# Nanobody design against an HxlR family transcriptional regulator

The target is an HxlR family transcriptional regulator from Micromonospora.

Target sequence: MSPALRLPVTLADRAACTATDILRRVGEKWSVLILAVLDERPYGFNELDRTIHGLSRRILTRTLRTLESDGLISREQTPERVEYALTDLGRSLLPLVIAVGEWAVEHASDIEQARARMRRPAGSPR

Starting nanobody, numbered sequentially rather than by an antibody scheme: QVQLQESGGGLVQAGGSLRLSCAASGSISSYYTMGWYRQAPGKEREQVAGIRSSGKTKYADSVKGRFTISRDNDTVYLQMNSLKPEDTAVYYCAAALSVWGIILEGLSYWGQGTQVTVSS

Computed backbone of the complex, before any changes:
């Protein structure tokens, strides 16, 4: 009988975990909306608050900190005000996240159909 | 700030064609969804055609096969063929930042409208 095989965690495995964590965070509604708004130009905090209806200031603050800590946005001091802007990393990621979401929106009805079939009794095919 | 300016409206005989244009002032993000709406006298405003940032288009059933929406960066067009008197309305250009089907109301803009009149 062979002993149970145990594989060590490799650098590639940790990179995959990091990728999964980033995708989970940027997959949240408020994260992608903030990134999309910042694609147009830099914004101050109060501008973002007024532009994104339904987003509380507490959640806005927390989301901005998370996006900044992930390197997707930067906080910059200008002579006029403090602004948030996309970084090169954020700008490279944004079109990919948007594309995945667009696919999901386009196929929402197909996905709902598949879910409904899983709840039906056997022998009642569509 | 985005301002939208429509052009190309006018009077045309039934069966004719018109091409509407809508130019956005300044540069807008490629993630804006753009479209055309119309409002006939006594009726509610209705979407005629839309074009998403992905390039995907959508048309009202009443105009499918006759109208074509297209987009070149900050300008959106509506080619209207085989026009009918029922197409008579004020046509409005609209643009909105739309991500994952979510419209950000604070980044939604409307043009002033252009009259299209189709005589029988």
């Amino acid at each position: 009988m062979s002993p149970a095989l145990r594989l060590p965690v490799t650098l590639a495995d940790r990179a995959a975990c990091t990728a999964t964590d980033i995708l989970r965070r940027v997959g949240e509604k408020w994260s992608v909306l903030i990134l999309a708004v910042l694609d147009e130009r830099p914004y101050g905090f109060n501008e973002l608050d007024r532009t994104i209806h339904g987003l509380s200031r507490r959640i806005l603050t927390r989301t901005l900190r998370t996006l900044e800590s992930d390197g997707l946005i930067s906080r910059e001091q200008t002579p006029e005000r403090v602004e948030y802007a996309l970084t090169d990393l954020g700008r490279s990621l944004l079109p990919l996240v948007i594309a995945v979401g667009e696919w999901a929106v386009e196929h929402a009805s197909d996905i709902e159909q598949a879910r409904a079939r899983m709840r039906r009794p056997a022998g009642s095919p569509r | 700030q985005v301002q939208l300016q429509e052009s190309g409206g006018g009077l045309v005989q039934a069966g004719g064609s018109l091409r509407l244009s809508c130019a956005a002032s300044g540069s807008i993000s490629s993630y804006y969804t753009m479209g055309w709406y119309r409002q006939a006298p006594g009726k509610e405003r209705e979407q005629v055609a839309g074009i998403r940032s992905s390039g995907k288009t959508k048309y009202a059933d009443s105009v499918k096969g006759r109208f074509t929406i297209s987009r070149d960066n900050d300008t959106v067009y509506l080619q209207m063929n085989s026009l009918k008197p029922e197409d008579t309305a004020v046509y409005y250009c609209a643009a909105a930042l739309s991500v994952w089907g979510i419209i950000l109301e604070g980044l939604s803009y409307w043009g002033q409208g252009t009259q299209v009149t189709v005589s029988s």

All structures and binding outcomes here come from computation, not from experiment.

## The CDR loops around target A36 to E40 and E102

The first candidate makes the change L97I in the binder's CDR3, where leucine rests against target A36 and V37. It is a poorer predicted binder than the starting design, which remains the running best. No reliable binding pose emerges. Isoleucine is just as hydrophobic but branches closer to the backbone, which may spoil the fit.

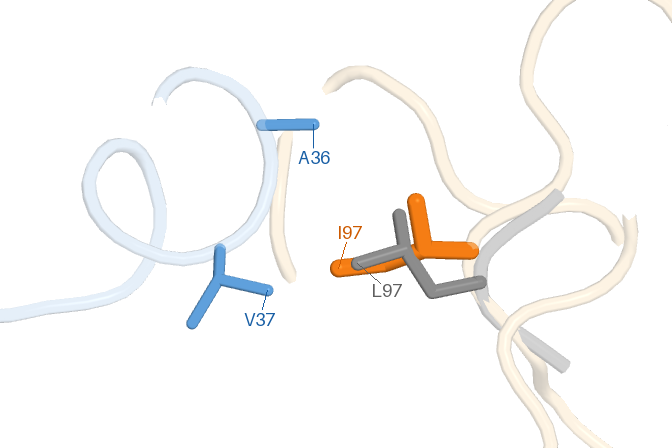
L97I beside target A36 and V37, with the old side chain gray, the new one orange and target residues blue. Each close-up shows one of several predicted models, with close polar atoms joined by dashes; a bond that most other predictions lack is treated as absent in the text.

The next candidate combines Y32H in CDR1 with R52M in CDR2. Binder Y32 hydrogen bonds to target E40, and binder R52 forms a salt bridge with target E102. The pair is expected to give a weaker binder. The model cannot place it with confidence, and either substitution could be responsible.

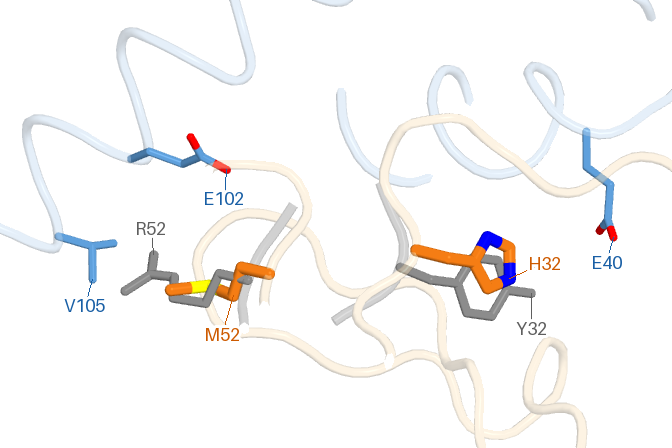
Y32H and R52M with target E40, E102 and V105.

R52Y alters only the arginine that pairs with target E102. This candidate is an equally good predicted binder, or nearly so, and is not adopted. The tyrosine makes no lasting contact with the target, so the salt bridge from this position appears dispensable.

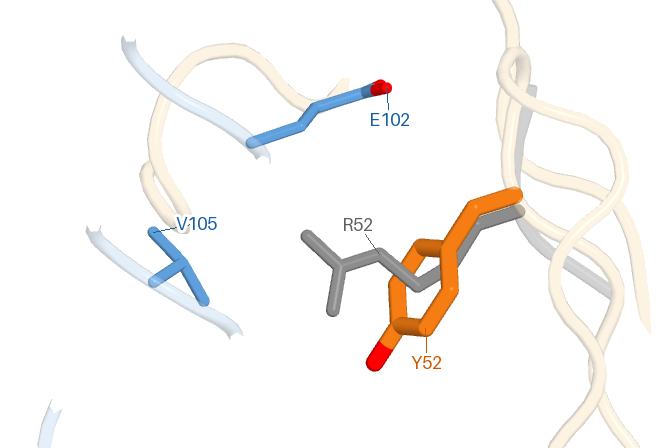
R52Y near target E102 and V105.

Y32N replaces only the tyrosine that hydrogen bonds to target E40. The result is a much poorer predicted binder, without a dependable pose. Asparagine can also form hydrogen bonds, but it probably lacks the reach or supporting bulk of the ring. This hints that Y32H contributes to the earlier pair's loss.

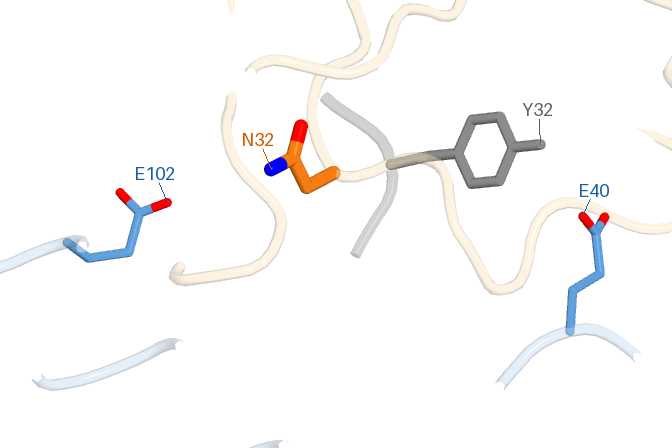
Y32N, laid onto the earlier design's pose, with target E40 and E102.

S30R changes a CDR1 serine that has no consistent target contact. The candidate is expected to be a stronger binder and becomes the running best. Arginine forms a salt bridge with target D39, suggesting that its length and positive charge let an idle position reach the acidic surface.

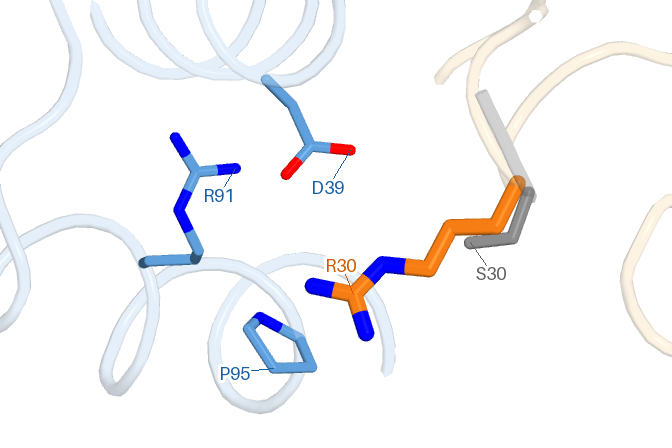
S30R with target D39, R91 and P95.

With R30 in place, L97Y and E105I are made together in CDR3. Binder L97 lies against target A36 and V37, while binder E105 only grazes target H53. This is expected to be a far weaker binder, and its placement is uncertain. Burying a tyrosine hydroxyl against nonpolar side chains could be costly, but so could losing the glutamate.

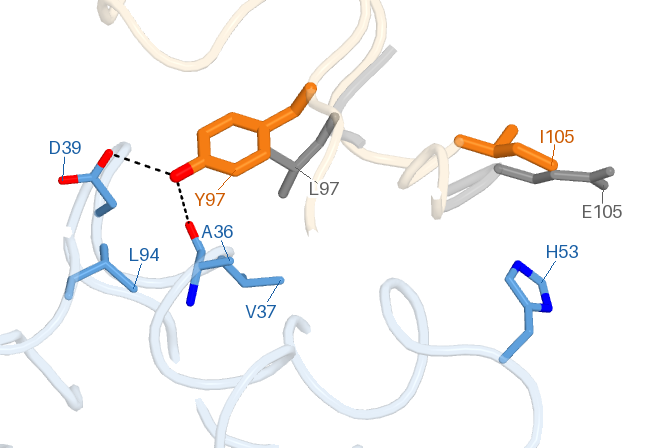
L97Y and E105I with target A36, V37, D39 and H53.

Another candidate pairs S54R in CDR2 with L97F. The serine has no regular partner on the target, and the leucine again starts from its contacts with target A36 and V37. Together they give a better predicted binder, and both are carried forward. Binder R54 forms a salt bridge with target E102, while F97 keeps the leucine's contacts and extends to target E40.

The neighboring contacts shift as well. Binder S29 moves its hydrogen bond from target D39 to E40. Binder Y31 gives up target L94 but gains packing on A36 and a hydrogen bond to D39, and binder V99 loses target L33. Charge pairing and a broader nonpolar surface are both plausible benefits, though their shares cannot be separated.

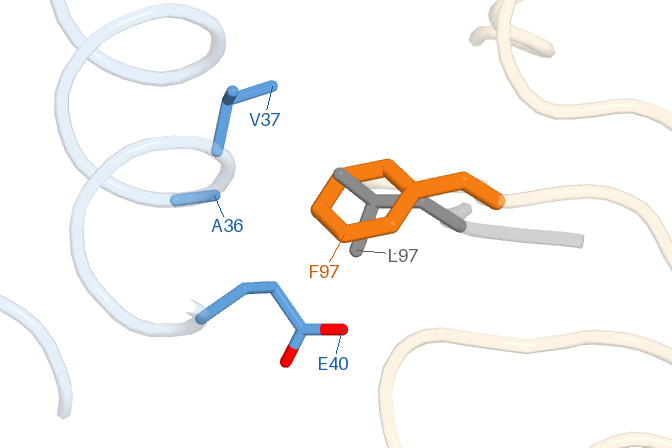
L97F against target A36, V37 and E40.

## The helical face and the E40 edge

W100H and E105L both fall in CDR3. Binder W100 nestles among target G27, V32, V97 and G101 and hydrogen bonds to the backbone of target V97 and I98, whereas binder E105 just brushes target H53. The combination is a much poorer predicted binder than the running best.

Histidine keeps only the packing on target V32 and G101 and the bond to V97. Binder L105 finds no stable partner, and binder V99 loses target V32. The smaller ring probably underfills the tryptophan's site, although the change at 105 may contribute.

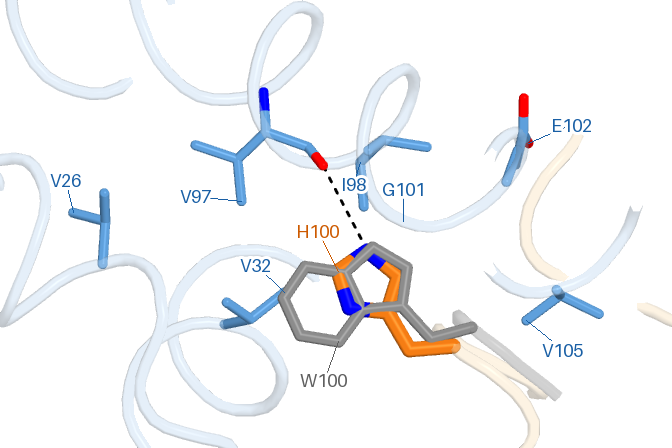
W100H among target V32, V97, I98 and G101.

S29N replaces the CDR1 serine that now hydrogen bonds to target E40. The candidate is expected to be a weaker binder. Asparagine makes a hydrogen bond to the same glutamate, so the contacts do not explain the loss.

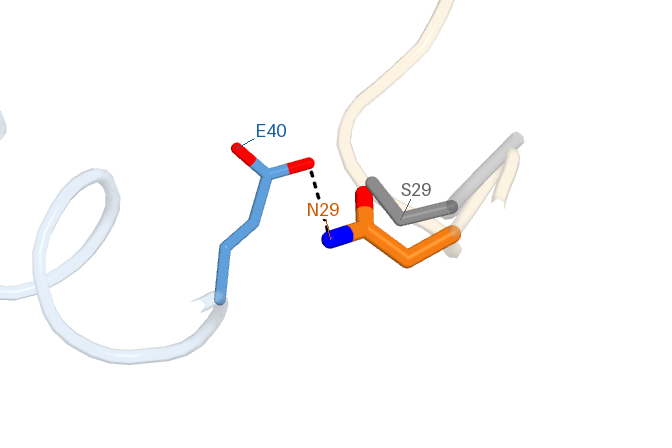
S29N beside target E40.

G101H and I102S alter adjacent CDR3 residues. The glycine lightly touches target V105, and the isoleucine leans on target K29 and L33. A far poorer predicted binder results, with no trustworthy pose. Serine removes hydrophobic surface, and histidine may crowd or strain a loop shaped around glycine; either could account for the result.

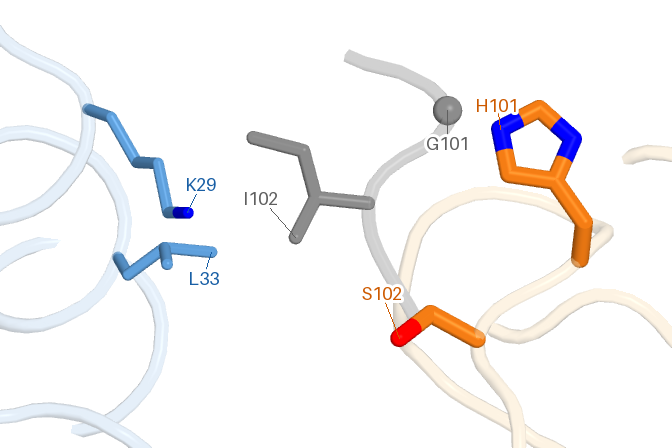
G101H and I102S, laid onto the earlier design's pose, with target K29 and L33.

In CDR1, S29T is combined with Y32S. Binder S29 hydrogen bonds to target E40, which binder Y32 by now only skims. This candidate is expected to be a much weaker binder. Threonine retains just a glancing contact with E40, and the new serine has no steady contact. The lost hydrogen bond may matter, and the earlier Y32N result suggests that the ring does too, perhaps by supporting the loops.

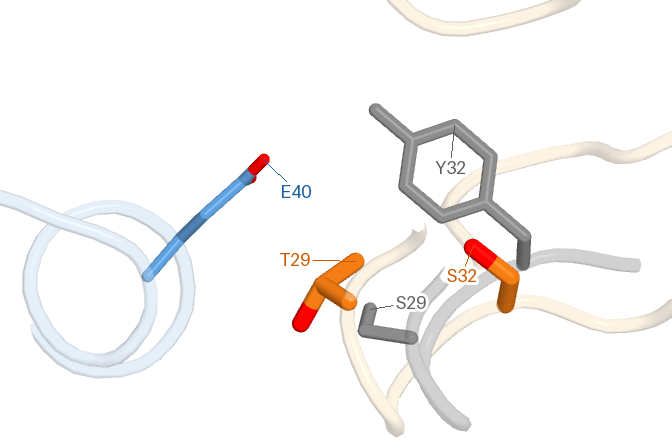
S29T and Y32S near target E40.

## The T51 to H53 loop and the surrounding contacts

L104V shortens a CDR3 side chain that sits against target L33 and I52. It is a better predicted binder and takes over as the running best. Valine leaves target L33 and contacts V37, T51 and I52. Binder V99 regains target L33, binder W100 adds packing on target I98, and binder E105 settles against target H53, although a salt bridge between binder K56 and target E106 disappears. The smaller side chain seems to let CDR3 as a whole sit more snugly.

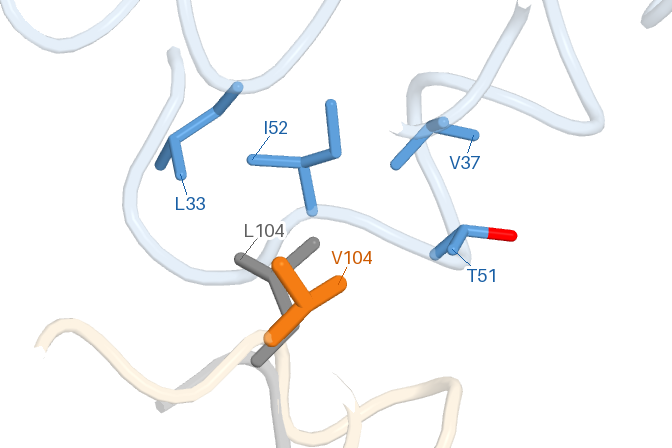
L104V among target L33, V37, T51 and I52.

The following candidate joins Y31N to V104L. Binder Y31 covers target A36, D39 and I98 and hydrogen bonds to D39, while binder V104 touches target V37, T51 and I52. The outcome is a far poorer predicted binder. Asparagine hydrogen bonds to target D39, E40 and the backbone of A36, and binder R30 recovers a salt bridge with D39 that had lapsed, but the ring's packing is gone.

Leucine returns to target L33 and I52. Binder V99 and E105 lose the contacts they had just gained, and binder G106 loses a backbone hydrogen bond to target T51. Undoing L104V likely explains part of the drop, and its size suggests that polar bonds are also a poor substitute for the tyrosine ring.

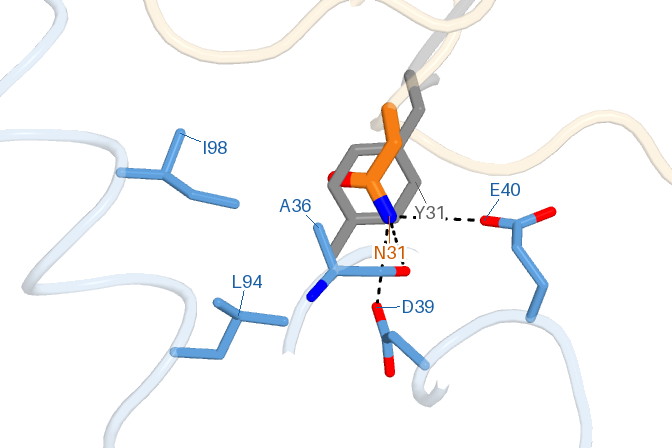
Y31N with target A36, D39, E40 and I98.

S29Y puts an aromatic ring where the binder's serine hydrogen bonds to target E40. It is expected to be a weaker binder than the running best. Tyrosine lies against E40 without that bond, and gains elsewhere, binder Y31 on target E40 and binder R30 paired with target D39, do not compensate. Taken with S29N, this suggests that the position suits a small hydrogen bond donor.

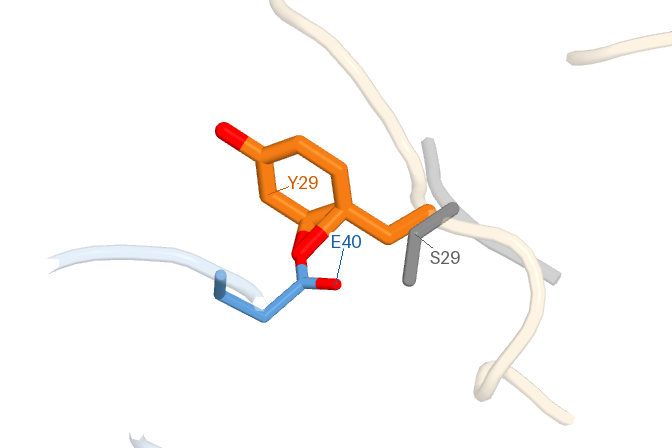
S29Y beside target E40.

K56R changes a CDR2 lysine that no longer has a steady target contact. The candidate is a comparable predicted binder, so lysine stays. Arginine restores the salt bridge to target E106, but a pairing at the margin of the site may gain little over each charge's interactions with water.

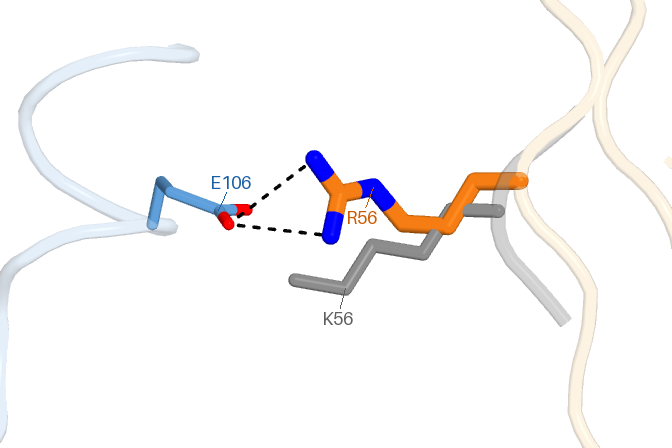
K56R with target E106.

G106L adds a side chain to the CDR3 glycine whose backbone hydrogen bonds to the backbone of target T51. This is expected to be a much weaker binder. Leucine touches T51, but the backbone bond is lost, as are the contacts of binder V104 with target I52 and binder E105 with target H53. Glycine probably permits a close approach or backbone shape that leucine prevents.

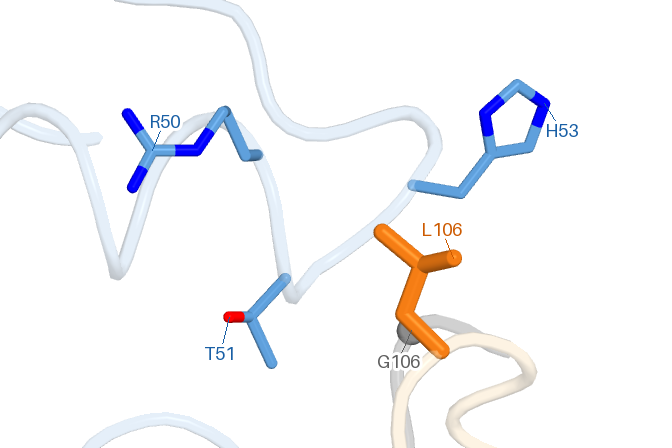
G106L with target R50, T51 and H53.

## What the target wants from a binder

The best design overall carries S30R, S54R, L97F and L104V. It is a far better predicted binder than the starting design, with moderate confidence in its modelled interface.

Final sequence: QVQLQESGGGLVQAGGSLRLSCAASGSISRYYTMGWYRQAPGKEREQVAGIRSRGKTKYADSVKGRFTISRDNDTVYLQMNSLKPEDTAVYYCAAAFSVWGIIVEGLSYWGQGTQVTVSS

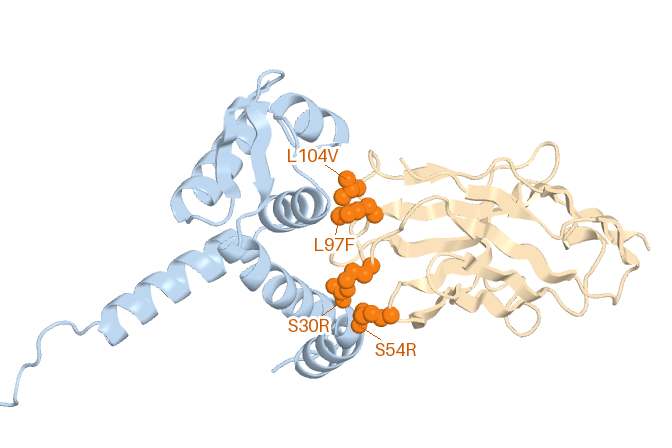
The final complex, with the target pale blue, the binder pale orange and side chains that differ from the start as orange spheres.

The predictions favor a largely hydrophobic CDR3 fitted closely to the target's helices. Binder F97 covers target A36 and V37, binder V99 and I102 share target L33, and binder W100 both fills the site around target V32, V97 and I98 and bonds to its backbone. The support for F97, W100 and I102 comes from paired changes, so their individual importance is less certain. Near target T51 and I52, small residues are favored: valine at binder position 104 and glycine at 106.

Along target D39 and E40, the predictions favor a small serine at binder position 29 and tyrosines at 31 and 32. Arginines at binder positions 30 and 54 complement target D39 and E102, although the R30 salt bridge does not persist in the final model and R54 is never tested alone. Charge pairing is no guarantee, since bridges from binder positions 52 and 56 make little predicted difference.

The changes to avoid are shrinking the aromatic residues, enlarging binder positions 29, 104 or 106, and branching close to the backbone at 97. Every candidate that replaces binder E105 also fares much worse in the predictions, though always alongside another change.